The target is Ycf34 from Prochlorococcus.

Target sequence: MCICINCKWVDRCKTYHDVEKNHKVEHLTSYPDVNAKNPLIHVSLVEEKNGNVSIEWDVRSCSSFYEEIGRWSKIKPGIQVPA

Starting minibinder sequence: NKAEEYLKEKAKSMSPMEFTDFLVELRRKVRKHSGKDYYRAKVDFNYYENGDVDVIMSDEFRKELDKYLNQ

The two are predicted to dock like this:
Amino acid sequence: MCICINCKWVDRCKTYHDVEKNHKVEHLTSYPDVNAKNPLIHVSLVEEKNGNVSIEWDVRSCSSFYEEIGRWSKIKPGIQVPA
Amino acid sequence: NKAEEYLKEKAKSMSPMEFTDFLVELRRKVRKHSGKDYYRAKVDFNYYENGDVDVIMSDEFRKELDKYLNQ
Repeated sequence: MCICINCKWVDRCKTYHDVEKNHKVEHLTSYPDVNAKNPLIHVSLVEEKNGNVSIEWDVRSCSSFYEEIGRWSKIKPGIQVPA
Repeated sequence: NKAEEYLKEKAKSMSPMEFTDFLVELRRKVRKHSGKDYYRAKVDFNYYENGDVDVIMSDEFRKELDKYLNQ
């Protein structure tokens, strides 16, 4: 799970904007203006038996992280947090 | 390891998004070359802002990628 959903900057961050694009989810903003410092981006590729590929792309740590638990849910109340 | 060095070199020349697309296609080519029907590979990457990349592959994918690269 990406740490960004609990980050003060989640609705302004260019790095999280890329995460949204990779997961094909709706962007919180069209104009991200915050550059994350030292984001550790993890990519996992798993090929399944049927030939399908599962790709996870998430941020595991970030020097710009500012913990605000539930930040994403405050912006999108009542909506399930994306994976 | 030849497979790890190859992937690290490619990843350093690409953005994380570009490398993800590259890896999907490379995995398809390696599977086709191997002739195997079953998934037996997992690959994990950690991207650092300084351009370093850590690569972790399952042994089976490593072996098939090595074969692909030595053809």

All structures here are computed, and every verdict on binding comes from a prediction, not a measurement.

What happens when binder Asp44 goes to Leu and Phe45 to Gln? Both lie on the binder's first strand, where Asp44 hydrogen-bonds to target His42 and Ser44 and the Phe45 backbone pairs with target Val43.

The design ranks lower, so the start remains the incumbent, the best design so far. No reliable complex emerges. Losing the aspartate's hydrogen bonds or the hydrophobic ring could be responsible.

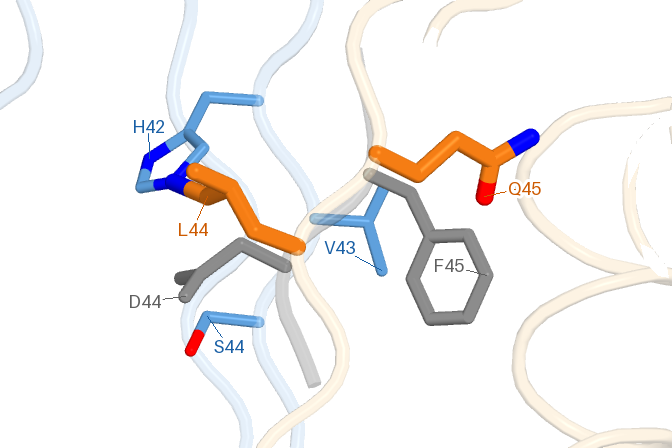
Binder Asp44 to Leu and Phe45 to Gln, with old side chains gray, new ones orange, and target His42, Val43 and Ser44 blue. The close-ups each come from a single predicted structure, whose polar contacts are dashed; the text goes by what most predictions agree on, which may be fewer bonds.

How does the binder fare with Met17 to Val and Glu49 to Tyr? Met17, on its second helix, rests against target Asp18, Lys21 and Trp57. Glu49, in a loop, touches target Asn38 and Pro39 and hydrogen-bonds to the Asn38 backbone.

It ranks about the same, and neither swap is kept. Val17 retains only target Trp57 and Tyr49 only Asn38. The lost contacts may matter little, or be offset by new ones from binder Tyr38.

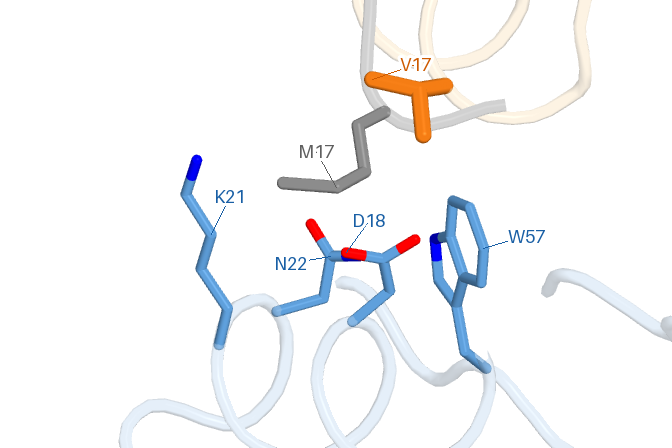
Binder Met17 to Val beside target Asp18, Lys21, Asn22 and Trp57.

What about binder Met17 to Glu alone, putting a charge where methionine meets target Asp18, Lys21 and Trp57?

Little change is expected, and the incumbent stays. Glu17 only grazes target Trp57, suggesting that methionine's packing is dispensable in this pose.

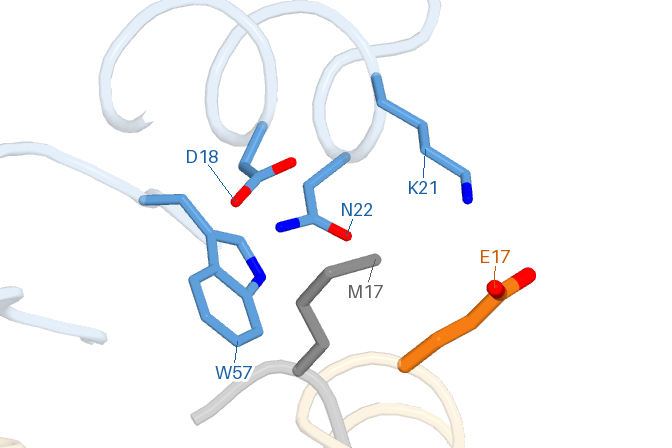
Binder Met17 to Glu beside target Asp18, Lys21, Asn22 and Trp57.

What follows from binder Asp44 to Glu and Tyr47 to Gln? Asp44 bonds to target His42 and Ser44, while Tyr47, on the same strand, pairs with target Ile41 and leans on target Val43.

The ranking holds level, and the swaps are dropped. Glu44 keeps the bond to target His42, and Gln47 keeps the backbone pairing but loses the ring's packing. Preserving the acid and the pairing may be enough.

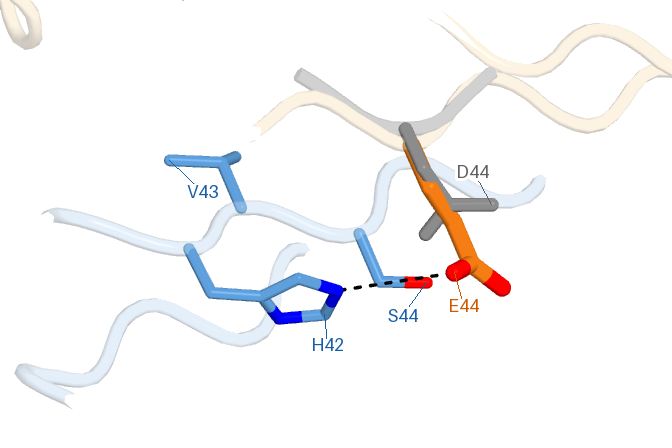
Binder Asp44 to Glu with target His42, Val43 and Ser44.

Binder strand residue Tyr39 lies against target Glu48. What does Tyr39 to Asn do?

This step is predicted to be neutral and is not adopted. Asn39 merely brushes target Lys49. Elsewhere, binder Thr20 gains a hydrogen bond to target Trp57 while binder Asp44 loses its bond to His42, changes that may balance.

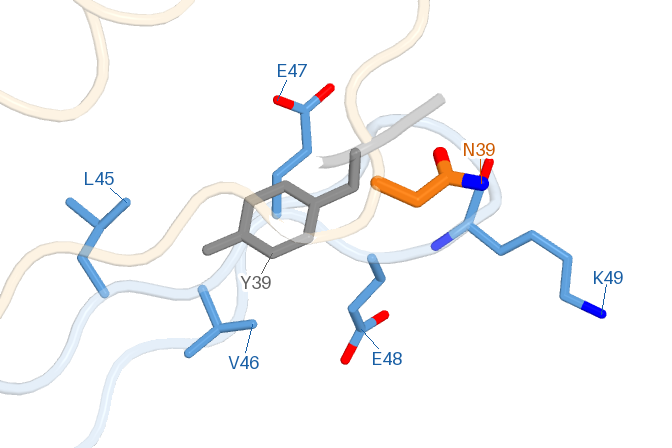
Binder Tyr39 to Asn along target residues Leu45 to Lys49.

How do binder Val24 to Ile, Tyr38 to Ser, Lys42 to Trp and Phe45 to Leu fare together? On the helix, Val24 just reaches target Leu45 and Ile55. On the strand, Tyr38 contacts target Lys49, Lys42 contacts target Val46, and Phe45 pairs with target Val43.

The combination ranks higher and becomes the incumbent. Ile24 packs against target Ile55, Trp42 covers target His42 and Ser44, and Ser38 skims target Glu47. The strand pairing slides by two residues, so binder Ala41, Val43 and Leu45 now pair with target Leu45, Val43 and Ile41 respectively. Binder Thr20 also packs against and hydrogen-bonds to target Trp57. The new alignment may explain the gain, but no single swap can be credited.

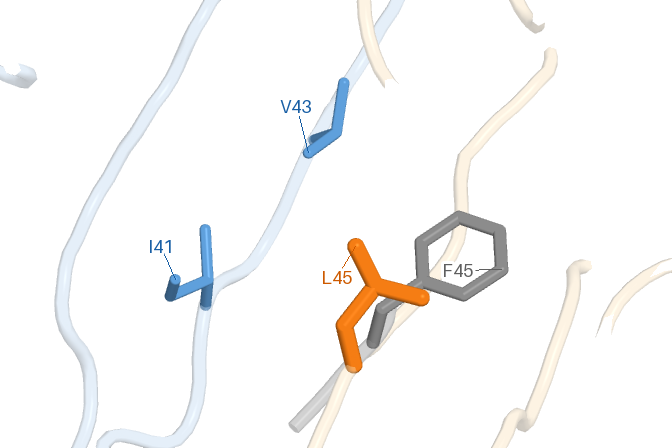
Binder Phe45 to Leu near target Ile41 and Val43, with the old binder laid onto the new pose.

What comes of binder Leu45 to Phe and Asn46 to Asp? Leu45 pairs with target Ile41, and its strand neighbour Asn46 touches target Leu40.

The pair is expected to hurt greatly and is discarded. Asp46 bonds to target His42, and the strand slips back to its earlier alignment, with Phe45 opposite target Val43. That slip is a plausible cause.

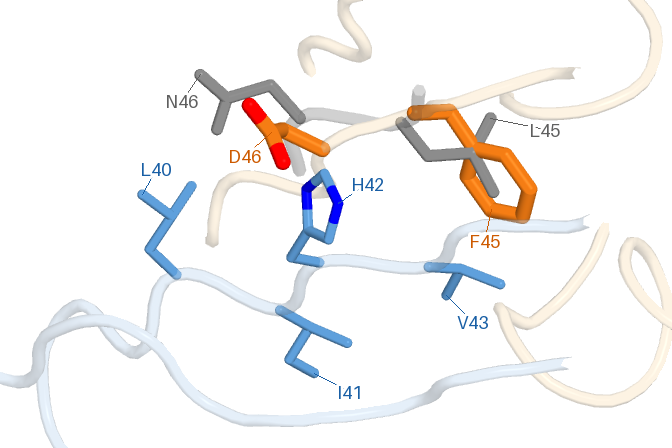
Binder Leu45 to Phe and Asn46 to Asp by target residues Leu40 to Val43, with the old binder overlaid on the new pose.

Where does a binder with Thr20 to Met, Trp42 to His, Tyr48 to Asn and Glu49 to Phe rank? Thr20 bonds to target Trp57, Trp42 covers target His42 and Ser44, Tyr48 grazes target Asn38, and Glu49 meets target Lys37.

It ranks far lower, with no dependable placement on the target, and the incumbent stands. Methionine lacks threonine's hydroxyl and needs more room, which may contribute, though the other swaps cloud the cause.

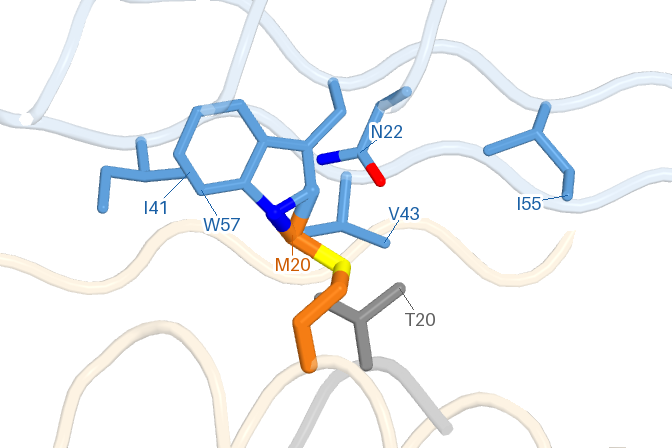
Binder Thr20 to Met among target Asn22, Ile41, Val43, Ile55 and Trp57.

What if binder Asp44 goes to Tyr and Leu45 to Arg? Asp44 hydrogen-bonds to target His42, and Leu45 pairs with target Ile41.

The ranking falls steeply, and the swaps are rejected. The pose is too uncertain to read contacts from. Removing the acid, or putting a charge beside hydrophobic target side chains, could each be costly.

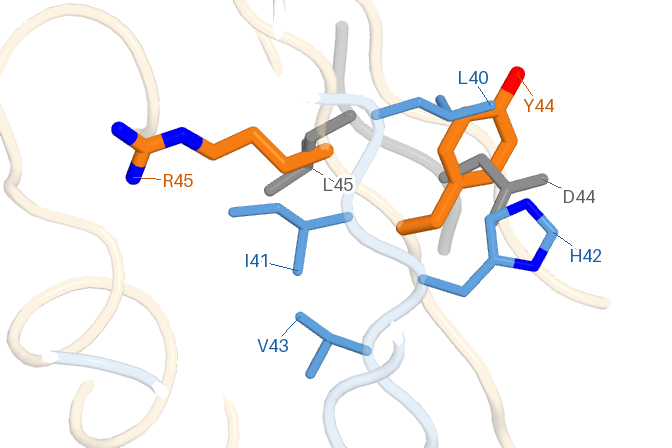
Binder Asp44 to Tyr and Leu45 to Arg with target Leu40, Ile41, His42 and Val43.

Binder Arg40, on the strand, lightly touches target Ser44, Leu45 and Val46. How does Arg40 to Gln fare?

It ranks roughly level, so arginine stays. Gln40 makes no lasting target contact, suggesting that this side chain contributes little here.

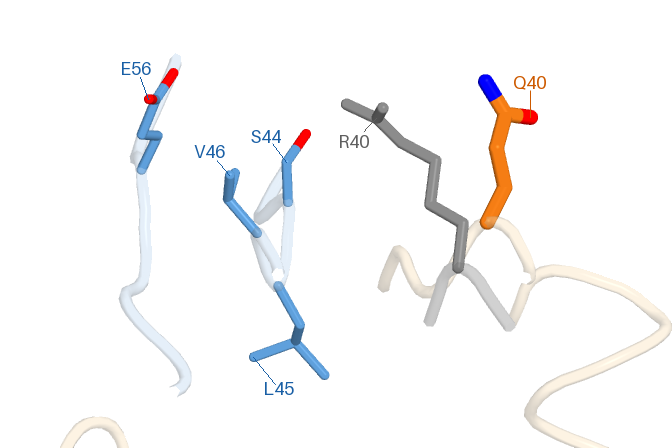
Binder Arg40 to Gln near target Ser44, Leu45, Val46 and Glu56.

What is the effect of binder Asp37 to His, Ala41 to Val, Val43 to Trp and Asp44 to Phe? Loop residue Asp37 skims target Glu47, Ala41 and Val43 pair with target Leu45 and Val43, and Asp44 bonds to target His42.

This step is expected to hurt badly and is not kept. His37 still skims target Glu47, Val41 and Phe44 keep only packing contacts, and Trp43 hardly engages. Both backbone pairings and the bond to target His42 vanish, perhaps because the bulkier side chains hold the strands apart.

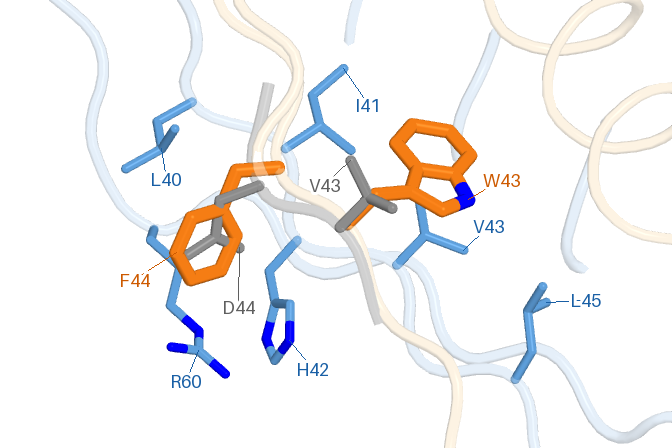
Binder Val43 to Trp and Asp44 to Phe with target Ile41, His42, Val43 and Leu45.

How does binder Trp42 to Thr with Leu45 to Phe turn out? Trp42 lies over target His42 and Ser44, and Leu45 pairs with target Ile41.

The swaps are expected to help, and both enter the incumbent. Thr42 still touches target His42. Phe45 keeps the pairing and adds packing against target Ile41 and Val43, while binder Asn46 bonds to the backbone of target Asn38 and Pro39. The ring plausibly covers this hydrophobic patch better. Since it also appears in the much lower-ranked Asp46 design, its value seems to depend on its neighbours.

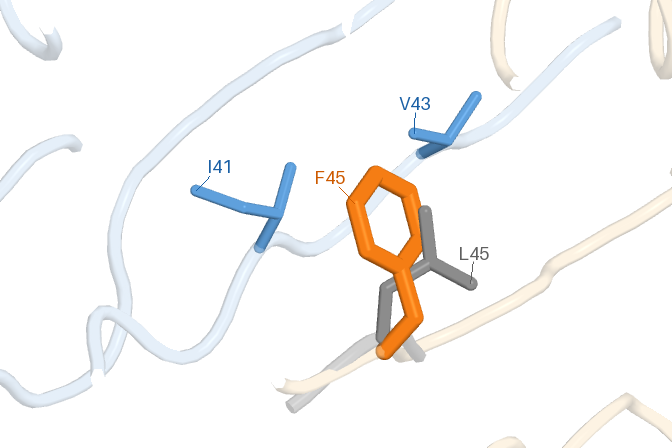
Binder Leu45 to Phe beside target Ile41 and Val43.

Binder helix residue Ile24 now rests on target Leu45. What does Ile24 to Val change?

The ranking hardly moves, and isoleucine remains. Val24 contacts target Val53 instead, so either branched hydrophobic residue appears to suit this surface.

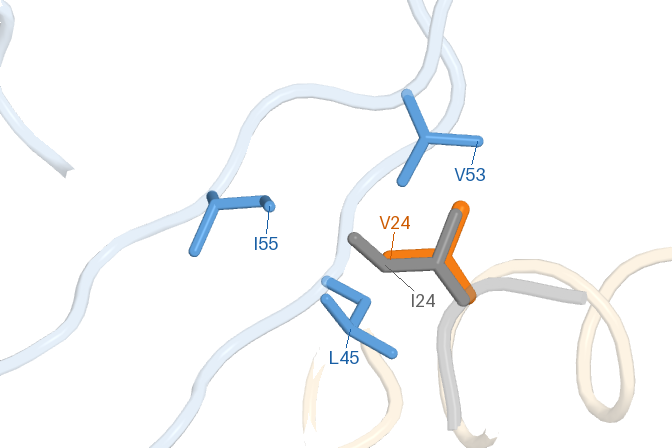
Binder Ile24 to Val with target Leu45, Val53 and Ile55.

What about binder Thr20 to Tyr and Ser38 to Asn? Thr20 packs against and bonds to target Trp57, while Ser38 just reaches target Glu47.

The design ranks far lower and is set aside. Tyr20 touches target Asn22, Ile55 and Trp57 but loses the hydrogen bond, and binder Asn38 meets target Lys49. As with methionine, a larger residue at position 20 may be a poor substitute, although neither step isolates it.

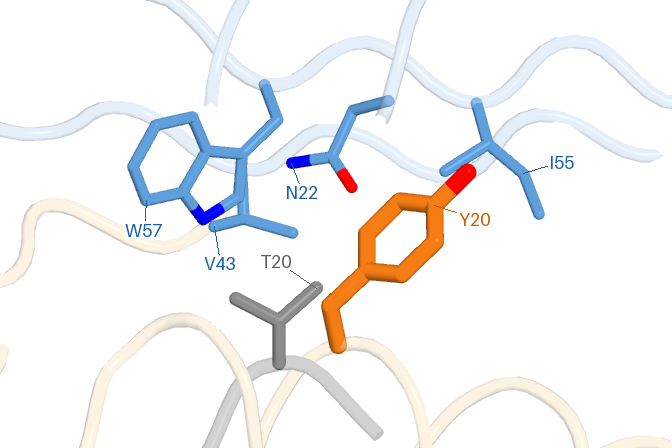
Binder Thr20 to Tyr among target Asn22, Val43, Ile55 and Trp57.

Binder Asp44 sits against target His42 and hydrogen-bonds to it. What happens with Asp44 to Asn, similar in shape but uncharged?

This lone swap is expected to hurt severely, so aspartate stays. Asn44 bonds to both target His42 and Ser44, yet the pose shifts, and binder Thr20 and Arg31 lose their packing against target Trp57 and Glu47 respectively. The negative charge may help hold the pose, consistent with glutamate being tolerated earlier.

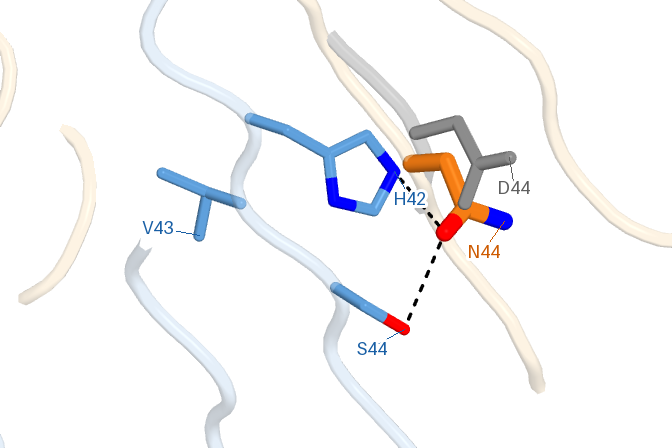
Binder Asp44 to Asn by target His42, Val43 and Ser44, with the old binder laid onto the new pose.

How do binder Pro16 to Ala, Met17 to Val, Val43 to Ile and Glu49 to Arg fare? Pro16 grazes target Trp57, and Met17 spans target Asp18, Lys21, Asn22 and Trp57. Binder Val43 pairs with target Val43, and Glu49 brushes target Lys37 and Asn38.

Together they rank much lower, and none is kept. Ala16 packs against target Trp57 and Ile43 stays paired, but Val17 retains only target Asp18 and Arg49 finds no steady partner. Binder Asn46 also loses its bonds to the target backbone. Val17 is tolerated in the starting pose, so the cost may come from the other swaps or the changed setting.

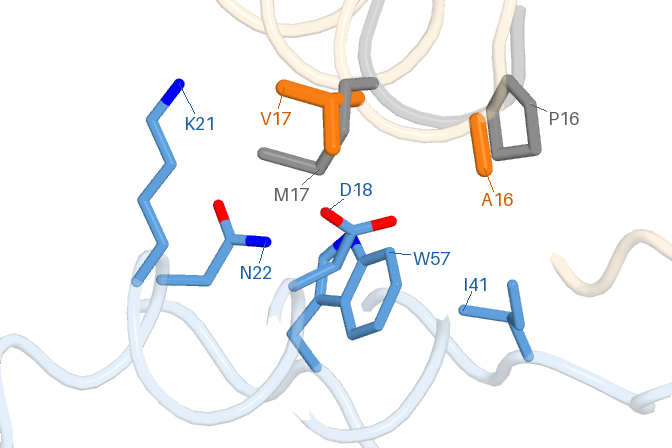
Binder Met17 to Val and Pro16 to Ala near target Asp18, Lys21, Asn22, Ile41 and Trp57.

Binder helix residue Arg27 lies on target Leu45 and forms a salt bridge with target Glu47. Where does Arg27 to Ile rank?

It ranks higher and takes over as the incumbent. Ile27 keeps the contact with target Leu45, while binder Arg28 now engages Glu47. Binder Pro16 and Ile24 gain packing against target Trp57 and Val53 respectively. A hydrophobic side chain probably suits the leucine better, with the neighbouring arginine supplying the charge.

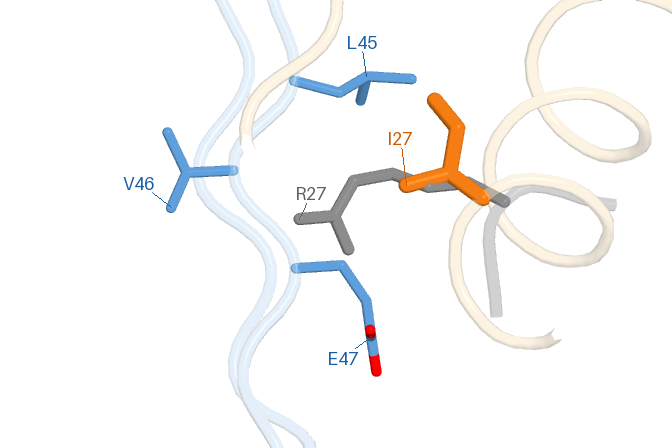
Binder Arg27 to Ile with target Leu45, Val46 and Glu47.

What follows from binder Arg28 to Gly and Glu49 to Asp? Arg28 forms a salt bridge from the helix to target Glu47, and Glu49 forms one from the loop to target Lys37.

No real change is predicted, and the incumbent is retained. Both bridges give way to glancing contacts, while binder Asn46 regains its bond to the target Pro39 backbone. These bridges may add little, perhaps partly because binder Arg31 also pairs with Glu47.

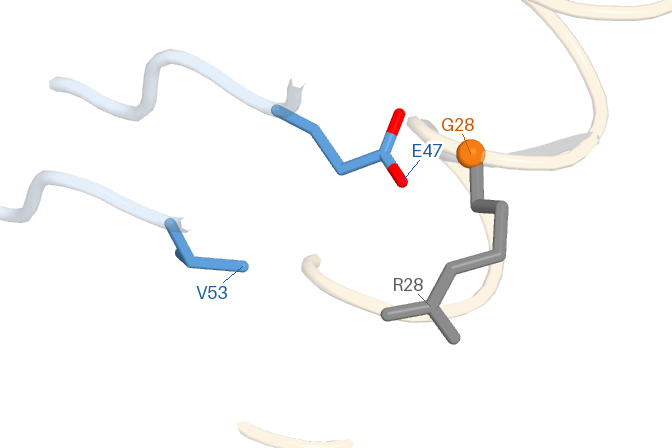
Binder Arg28 to Gly near target Glu47 and Val53.

The best design overall is the incumbent from the Arg27 to Ile step. It ranks far higher than the start, has a confidently predicted interface, and carries Val24 to Ile, Arg27 to Ile, Tyr38 to Ser and Lys42 to Thr.

Final sequence: NKAEEYLKEKAKSMSPMEFTDFLIELIRKVRKHSGKDSYRATVDFNYYENGDVDVIMSDEFRKELDKYLNQ

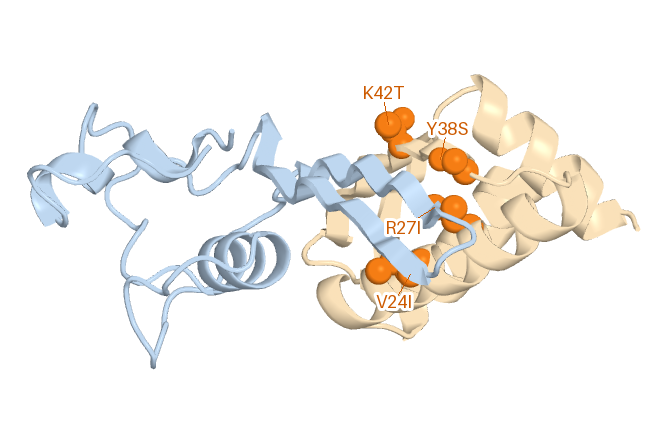
The final complex, with the target pale blue, the binder pale orange, and side chains that differ from the start as orange spheres.

The predictions favor a binder that lays a strand along the target's own, with binder Tyr39, Ala41, Val43 and Phe45 pairing through their backbones with target Glu47, Leu45, Val43 and Ile41. The clearest side-chain preference is an acid at binder position 44, facing target His42. The favored strand also has compact residues at 41 and 43, a hydrophobic ring at 45, and asparagine at 46 reaching the target Asn38 backbone.

On the binder helix, they favor a small hydrogen-bonding threonine at 20 against target Trp57, flanked by Pro16 and Met17, and branched hydrophobic residues at 24 and 27 over target Leu45 and Val53. Salt bridges from binder positions 28 and 49 appear optional.

The plainest thing to avoid is removing the charge at binder position 44. On the weaker evidence of combined swaps, the predictions also disfavor bulk at 20, 41 and 43, polar or charged residues at 45, and aspartate at 46.